Q: What is the target, and where does the binder sit on it?

The target's sequence is: MEDTPNVELVYENLKMSVGNKKVLLNGEEIPFTKKEFEILRLFLENKNRVFTREEMLTRVWSDEVIVLDRTIDVNITRLRKKIGEYGKNIVTRLGYGYCFEG

The starting minibinder's sequence is: SLSAEEIYEMLMKAYEKGKLSKEEVKKLIRKYAKSEKEVNIMMSYMDGIFLAYELEALEEKLNQ

Structure prediction before any mutation:
Amino acid sequence: MEDTPNVELVYENLKMSVGNKKVLLNGEEIPFTKKEFEILRLFLENKNRVFTREEMLTRVWSDEVIVLDRTIDVNITRLRKKIGEYGKNIVTRLGYGYCFEG
Amino acid sequence: SLSAEEIYEMLMKAYEKGKLSKEEVKKLIRKYAKSEKEVNIMMSYMDGIFLAYELEALEEKLNQ
Repeated sequence: MEDTPNVELVYENLKMSVGNKKVLLNGEEIPFTKKEFEILRLFLENKNRVFTREEMLTRVWSDEVIVLDRTIDVNITRLRKKIGEYGKNIVTRLGYGYCFEG
Repeated sequence: SLSAEEIYEMLMKAYEKGKLSKEEVKKLIRKYAKSEKEVNIMMSYMDGIFLAYELEALEEKLNQ
């Protein structure tokens, strides 16, 4: 609802412009789907916090009626690949969910 | 000794690099997991990875 103009979330060479809906890796824009963008935003706003799949459903898939855990896991896998070396920072905490550690 | 999460990460990375097949990963999960519960947890997360790569391969084939 309320815009957060010019908010940039930065982790080393991974930069996210929330207002412009852009993600830069090493200075290059990387195309992101809406869900990938919102997941990365959630992680960069909350580094080192473990999100359960259920929490991710609530926060990212709030506009969907039915979403399977597999859909979440696919989106995490695709996001991990898109952010290059920073994919290692998206850690799977078996039985608990996912975390951006850094 | 390696934790369950360390073993999972090693298998995931080996699969992503093409060094292990889907079936080899499944066998190794069953070999090294400490319980059927742990097998199920590891498989739950790995199935998403398998699907993500299978969809990527299909998308590439259909775009050629």

A: The target is the sensory transduction protein regX3 from Parabacteroides goldsteinii, or possibly one domain of it. The site includes Arg53, a largely basic helical face from Arg70 to Lys81, and two strands joined by a loop containing Leu94. All structures and binding effects here are predicted, not measured.

Q: How does the binder fare with Ile41→Phe/Leu55→Ile, both in its third helix?

A: This mutant underperforms the starting design in silico. Phe41 lies against target Leu94 and Gly95 just as isoleucine does, so the ring gains no partner. Ile55 grazes target Val74 as well as Arg78. These similar contacts don't explain the drop.

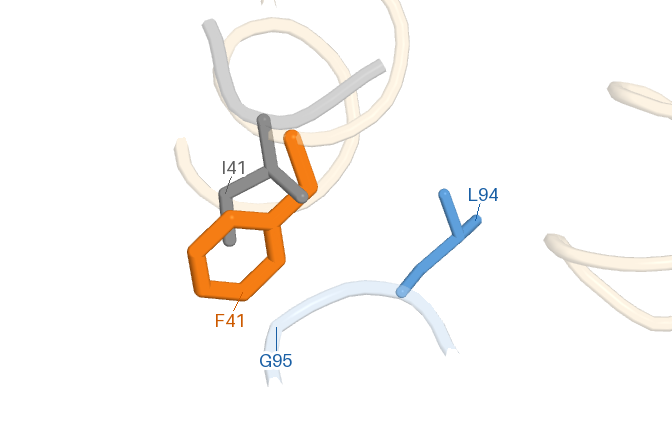
Binder Ile41→Phe, with the old side chain gray, the new one orange, and target Leu94 and Gly95 blue. Throughout, dashed lines are the polar contacts of just the one model drawn; the description keeps to bonds found in a majority of the models.

Q: What about Tyr45→Lys/Ile49→Val/Glu56→Asp, along the same helix?

A: The predicted effect is negative, so the start remains the running best. Tyr45 nestles among target Arg53, Thr92, Leu94 and Tyr98 and hydrogen-bonds to the Gly97 backbone. Lysine trades this for a salt bridge to target Asp73 and a like charge near Arg53, plausibly the main cost. Val49 loosens contact with target Thr77, while Asp56 bridges to both Arg78 and Lys81.

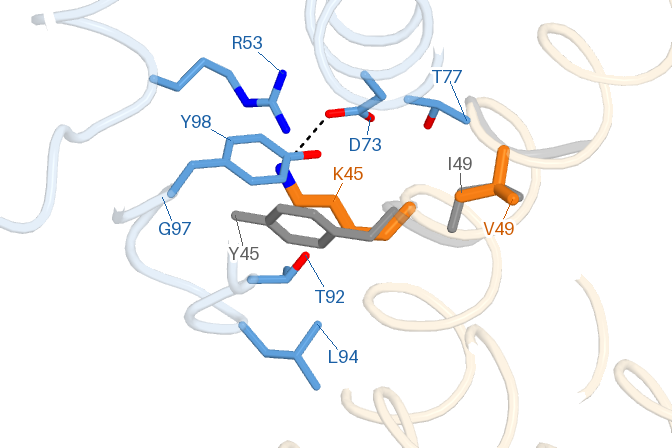
Tyr45→Lys/Ile49→Val, with target residues including Arg53, Asp73, Thr77 and Leu94.

Q: And Ile41→Gly/Glu56→Trp/Glu59→Tyr?

A: It is far inferior by the score. The mutant cannot be placed reliably, so its contacts are unknown. The edits remove a side chain resting on target Leu94 and the acids paired with Lys81 and Arg78, which may loosen both ends of the interface.

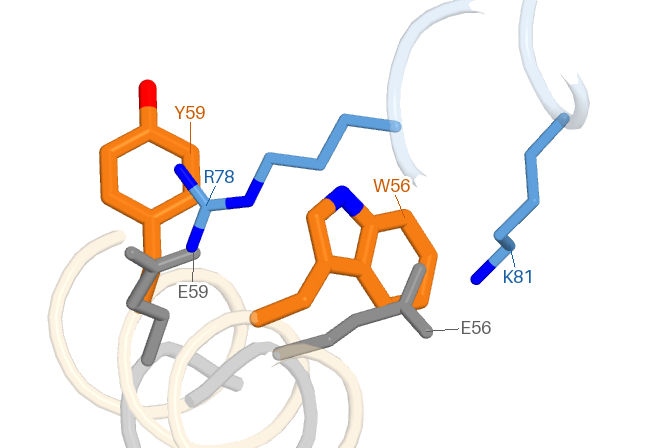
Glu56→Trp/Glu59→Tyr laid onto the earlier design's pose, beside target Arg78 and Lys81.

Q: What comes of Glu9→Gln/Met12→Arg/Ser44→Asp, spanning the first and third helices?

A: It outperforms the start in silico and becomes the running best. Asp44 turns serine's hydrogen bond with target Arg53 into a salt bridge. Gln9 loses a faint contact with the target's strand, and Arg12 sits near the like-charged target Arg80. The bridge is a plausible source of the gain, but no edit is isolated.

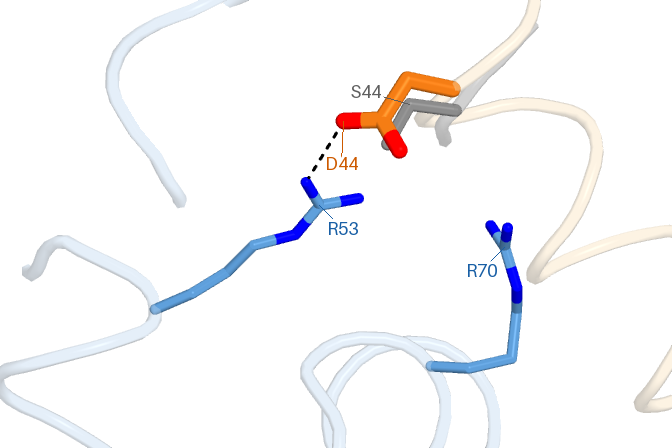
Ser44→Asp beside target Arg53 and Arg70.

Q: From there, what does Asp44→Trp/Ile49→Ser do?

A: The pair is predicted to be deleterious. Tryptophan leans on target Arg53 and Arg70, with a backbone hydrogen bond to the latter, but gives up the salt bridge. Ser49 only brushes target Thr77, where isoleucine fits snugly. Either loss could matter.

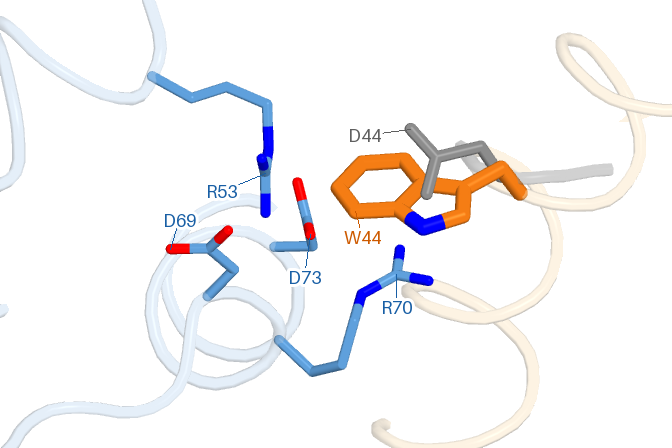
Asp44→Trp among target Arg53, Asp69, Arg70 and Asp73.

Q: And Asp44→Gln alone?

A: That is inferior to the running best by the score. Neutral glutamine replaces the salt bridge with glancing contacts to target Arg53 and Asp73, suggesting that this position benefits from a definite polar link to Arg53.

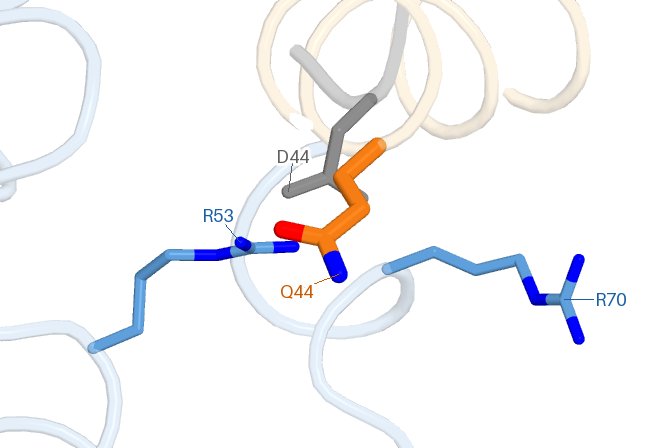
Asp44→Gln near target Arg53 and Arg70.

Q: What about Glu16→Arg, in the first helix?

A: Its predicted effect is negative. Glutamate hardly reaches target Thr77, and arginine finds no lasting partner, so direct contacts explain little. Extra positive charge may be unwelcome near this basic surface.

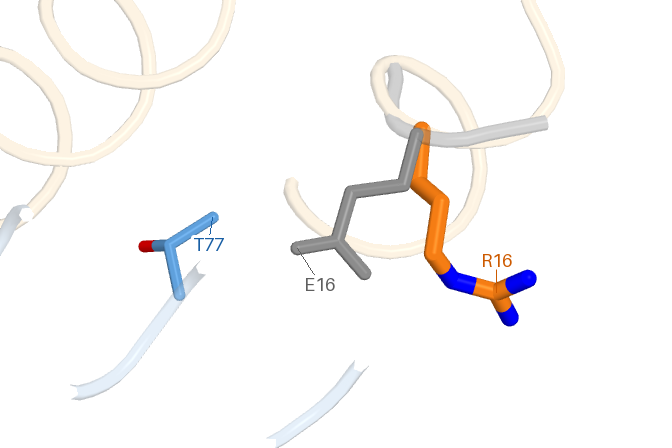
Glu16→Arg with target Thr77.

Q: How does Ile49→Val do by itself?

A: It is predicted to be beneficial and is carried forward. Valine, one carbon smaller, makes lighter contact with target Thr77, while binder Tyr45 gains packing against target Gly97. Less bulk may let the helix settle differently. The earlier mutant containing Val49 therefore probably suffers from its other edits, though the background differs.

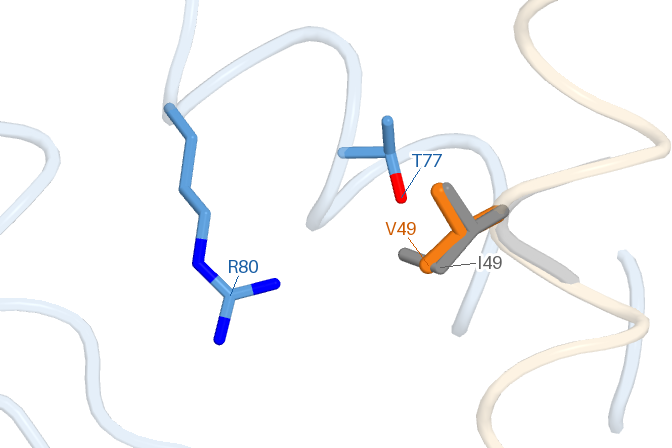
Ile49→Val beside target Thr77 and Arg80.

Q: What happens with Tyr8→Thr/Asp44→Gln?

A: It underperforms the running best by a wide margin in silico. In the first helix, Tyr8 covers target Thr92 and Leu94, whereas threonine scarcely reaches Leu94. Gln44 forfeits the bridges that aspartate now makes to target Arg53 and Arg70. Glutamine alone costs less in the earlier background, so losing the ring probably adds damage.

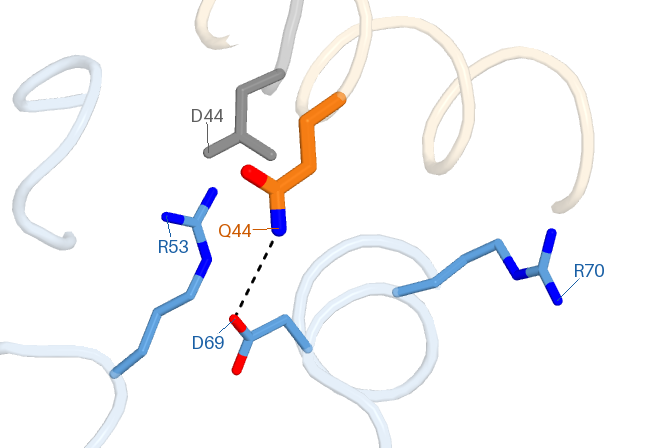
Asp44→Gln with target Arg53, Asp69 and Arg70.

Q: And Glu5→Asp/Val49→Met?

A: The predicted effect is strongly negative. Glu5 lies along target Arg93 and Leu94, forming a salt bridge to the first and a hydrogen bond to the second's backbone. The shorter aspartate keeps only the hydrogen bond, so reach seems to matter as well as charge. Met49 still just skims target Thr77, though its bulk may contribute.

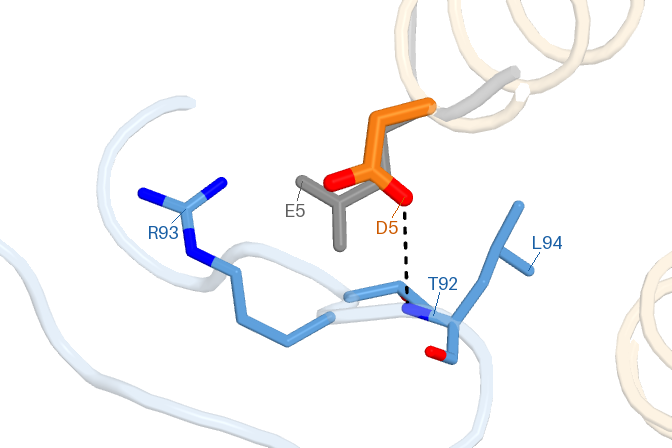
Glu5→Asp beside target Thr92, Arg93 and Leu94.

Q: What does Gly48→Thr do, midway along the third helix?

A: This single edit is predicted to be highly deleterious. Glycine lightly contacts target Arg70, Asp73, Val74 and Thr77. Threonine presses against Arg70 and Asp73, and binder Tyr45 loses its packing with target Gly97, although Gln9 gains a hydrogen bond. A side chain here probably props apart helices that need to lie close.

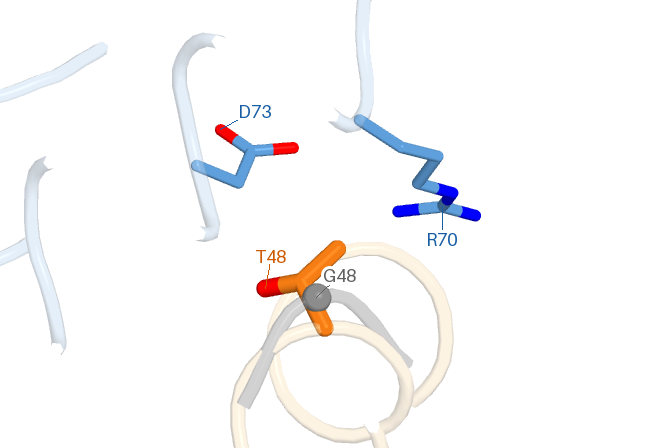
Gly48→Thr facing target Arg70 and Asp73.

Q: How about Asp44→Ser/Leu55→Glu?

A: It is superior by the score and becomes the running best. Glu55 exchanges leucine's hydrophobic contact with target Val74 for a salt bridge to Arg78, which binder Glu59 gives up. Ser44 drops aspartate's bridges but still hydrogen-bonds to target Arg53. An acid is thus dispensable at 44 in this combination, and may be well placed at 55.

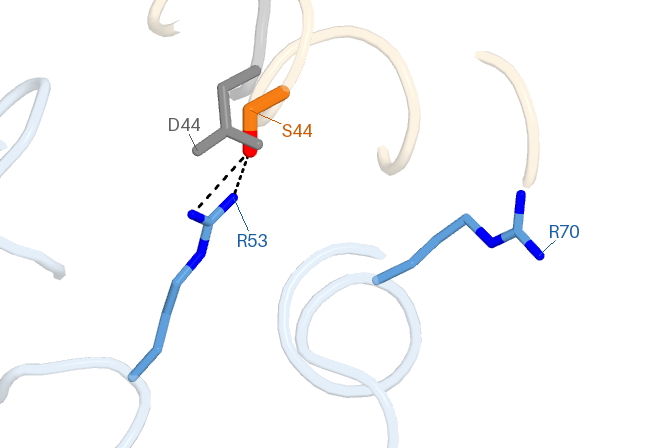
Asp44→Ser near target Arg53 and Arg70.

Q: What is the result of Tyr45→Glu/Val49→Tyr?

A: In silico, it underperforms severely. Glu45 forms a salt bridge with target Arg53 and still meets Thr92 and Leu94, but loses Tyr98 and shifts its hydrogen bond from the Gly97 backbone to Gly95. Tyr49 gains little at target Thr77, and binder Ser44, Leu51 and Tyr53 each lose a contact. Charge may be a poor substitute for the ring, or bulk at 49 may disturb the fit.

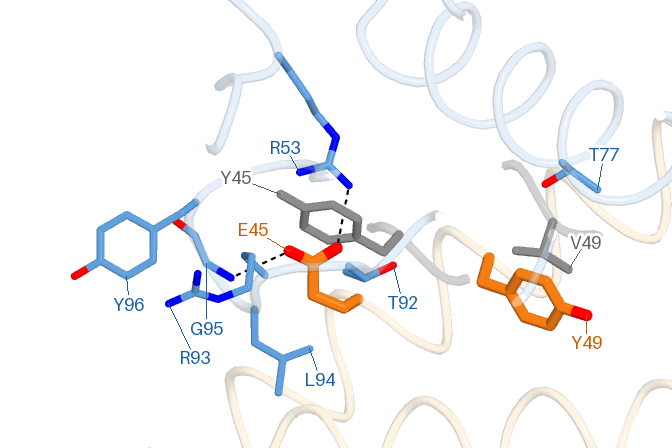
Tyr45→Glu/Val49→Tyr, with target residues including Arg53, Thr77, Thr92, Leu94 and Gly95.

Q: And Gln9→Thr/Gly48→Met/Glu55→Gln?

A: By the score, it is far inferior to the running best. Met48 pushes against target Arg70 and Asp73, and binder Ser44 loses its hydrogen bond. Gln55 reduces the bridge with target Arg78 to a hydrogen bond, while Thr9 has no stable partner. Crowding at 48 is the likely problem, given threonine's effect there.

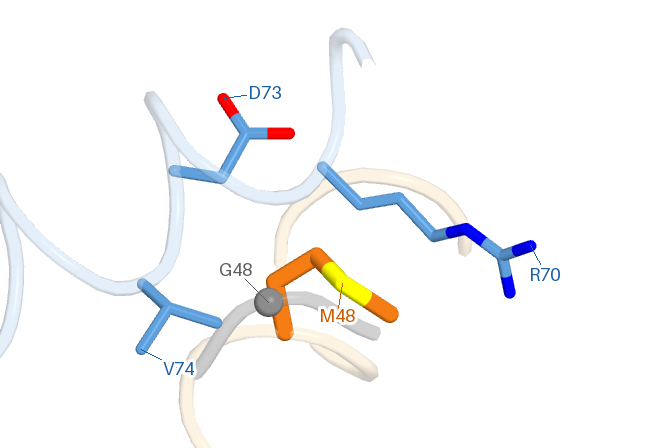
Gly48→Met facing target Arg70, Asp73 and Val74.

Q: What about Ile41→Trp/Gly48→Phe/Leu51→Glu?

A: The combination is predicted to be strongly deleterious. No dependable binding arrangement emerges, so new contacts cannot be read. In the running best, Ile41 rests on target Leu94, and Leu51 on target Arg70 and Val74. Both contacts are at risk, and phenylalanine probably cannot fit glycine's space.

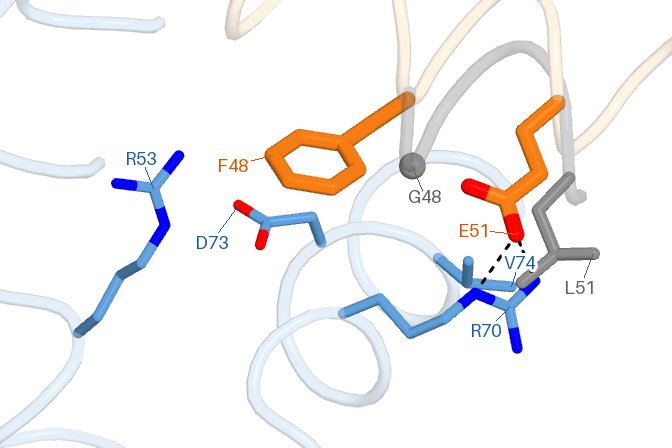
Gly48→Phe/Leu51→Glu with target Arg53, Arg70, Asp73 and Val74.

Q: How does Asp47→Gly/Leu51→Gln fare?

A: The predicted effect is positive, and both edits are kept. Gln51 preserves leucine's packing against target Arg70 and Val74, and its amide adds a hydrogen bond to Arg70, which seems to suit this partly polar patch. Gly47 just brushes that arginine, where aspartate has no consistent contact. Either edit could supply the gain.

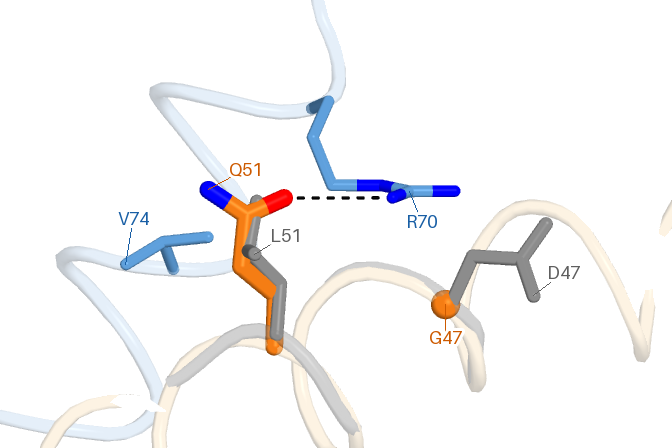
Asp47→Gly/Leu51→Gln beside target Arg70 and Val74.

Q: Which design is best overall?

A: That last mutant, which far outperforms the start in silico and has a confidently predicted interface. It carries Glu9→Gln/Met12→Arg/Asp47→Gly/Ile49→Val/Leu51→Gln/Leu55→Glu, with position 44 back at serine.

Its sequence is: SLSAEEIYQMLRKAYEKGKLSKEEVKKLIRKYAKSEKEVNIMMSYMGGVFQAYEEEALEEKLNQ

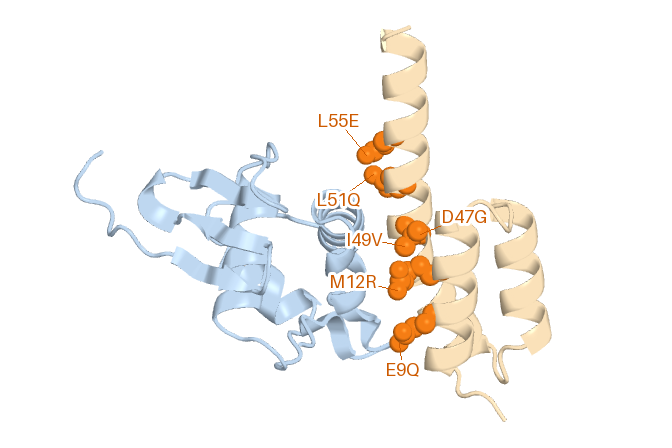
The final complex, with the target pale blue, the binder pale orange, and side chains that differ from the start as orange spheres.

Q: So what does this target want from a binder?

A: Around the target's Leu94 loop, the predictions favor aromatic rings at binder positions 8 and 45, supported by hydrophobic Ile41 and Met42, and an acid at 5 long enough to reach target Arg93. Serine or aspartate at 44 provides a link to target Arg53.

Along the target's helix, they favor glycine at binder position 48 and valine over isoleucine at 49, both supported by single edits. Ala52 and Tyr53 supply packing, while Gln51, Glu55 and Glu56 offer polar partners to target Arg70, Arg78 and Lys81, respectively.

The predictions argue against bulk at 48, glutamine at 44 and arginine at 16. On the less direct evidence of combined edits, they also discourage shortening Glu5, shrinking Tyr8, putting a charge at 45, or stripping the acids that face the target's basic helix.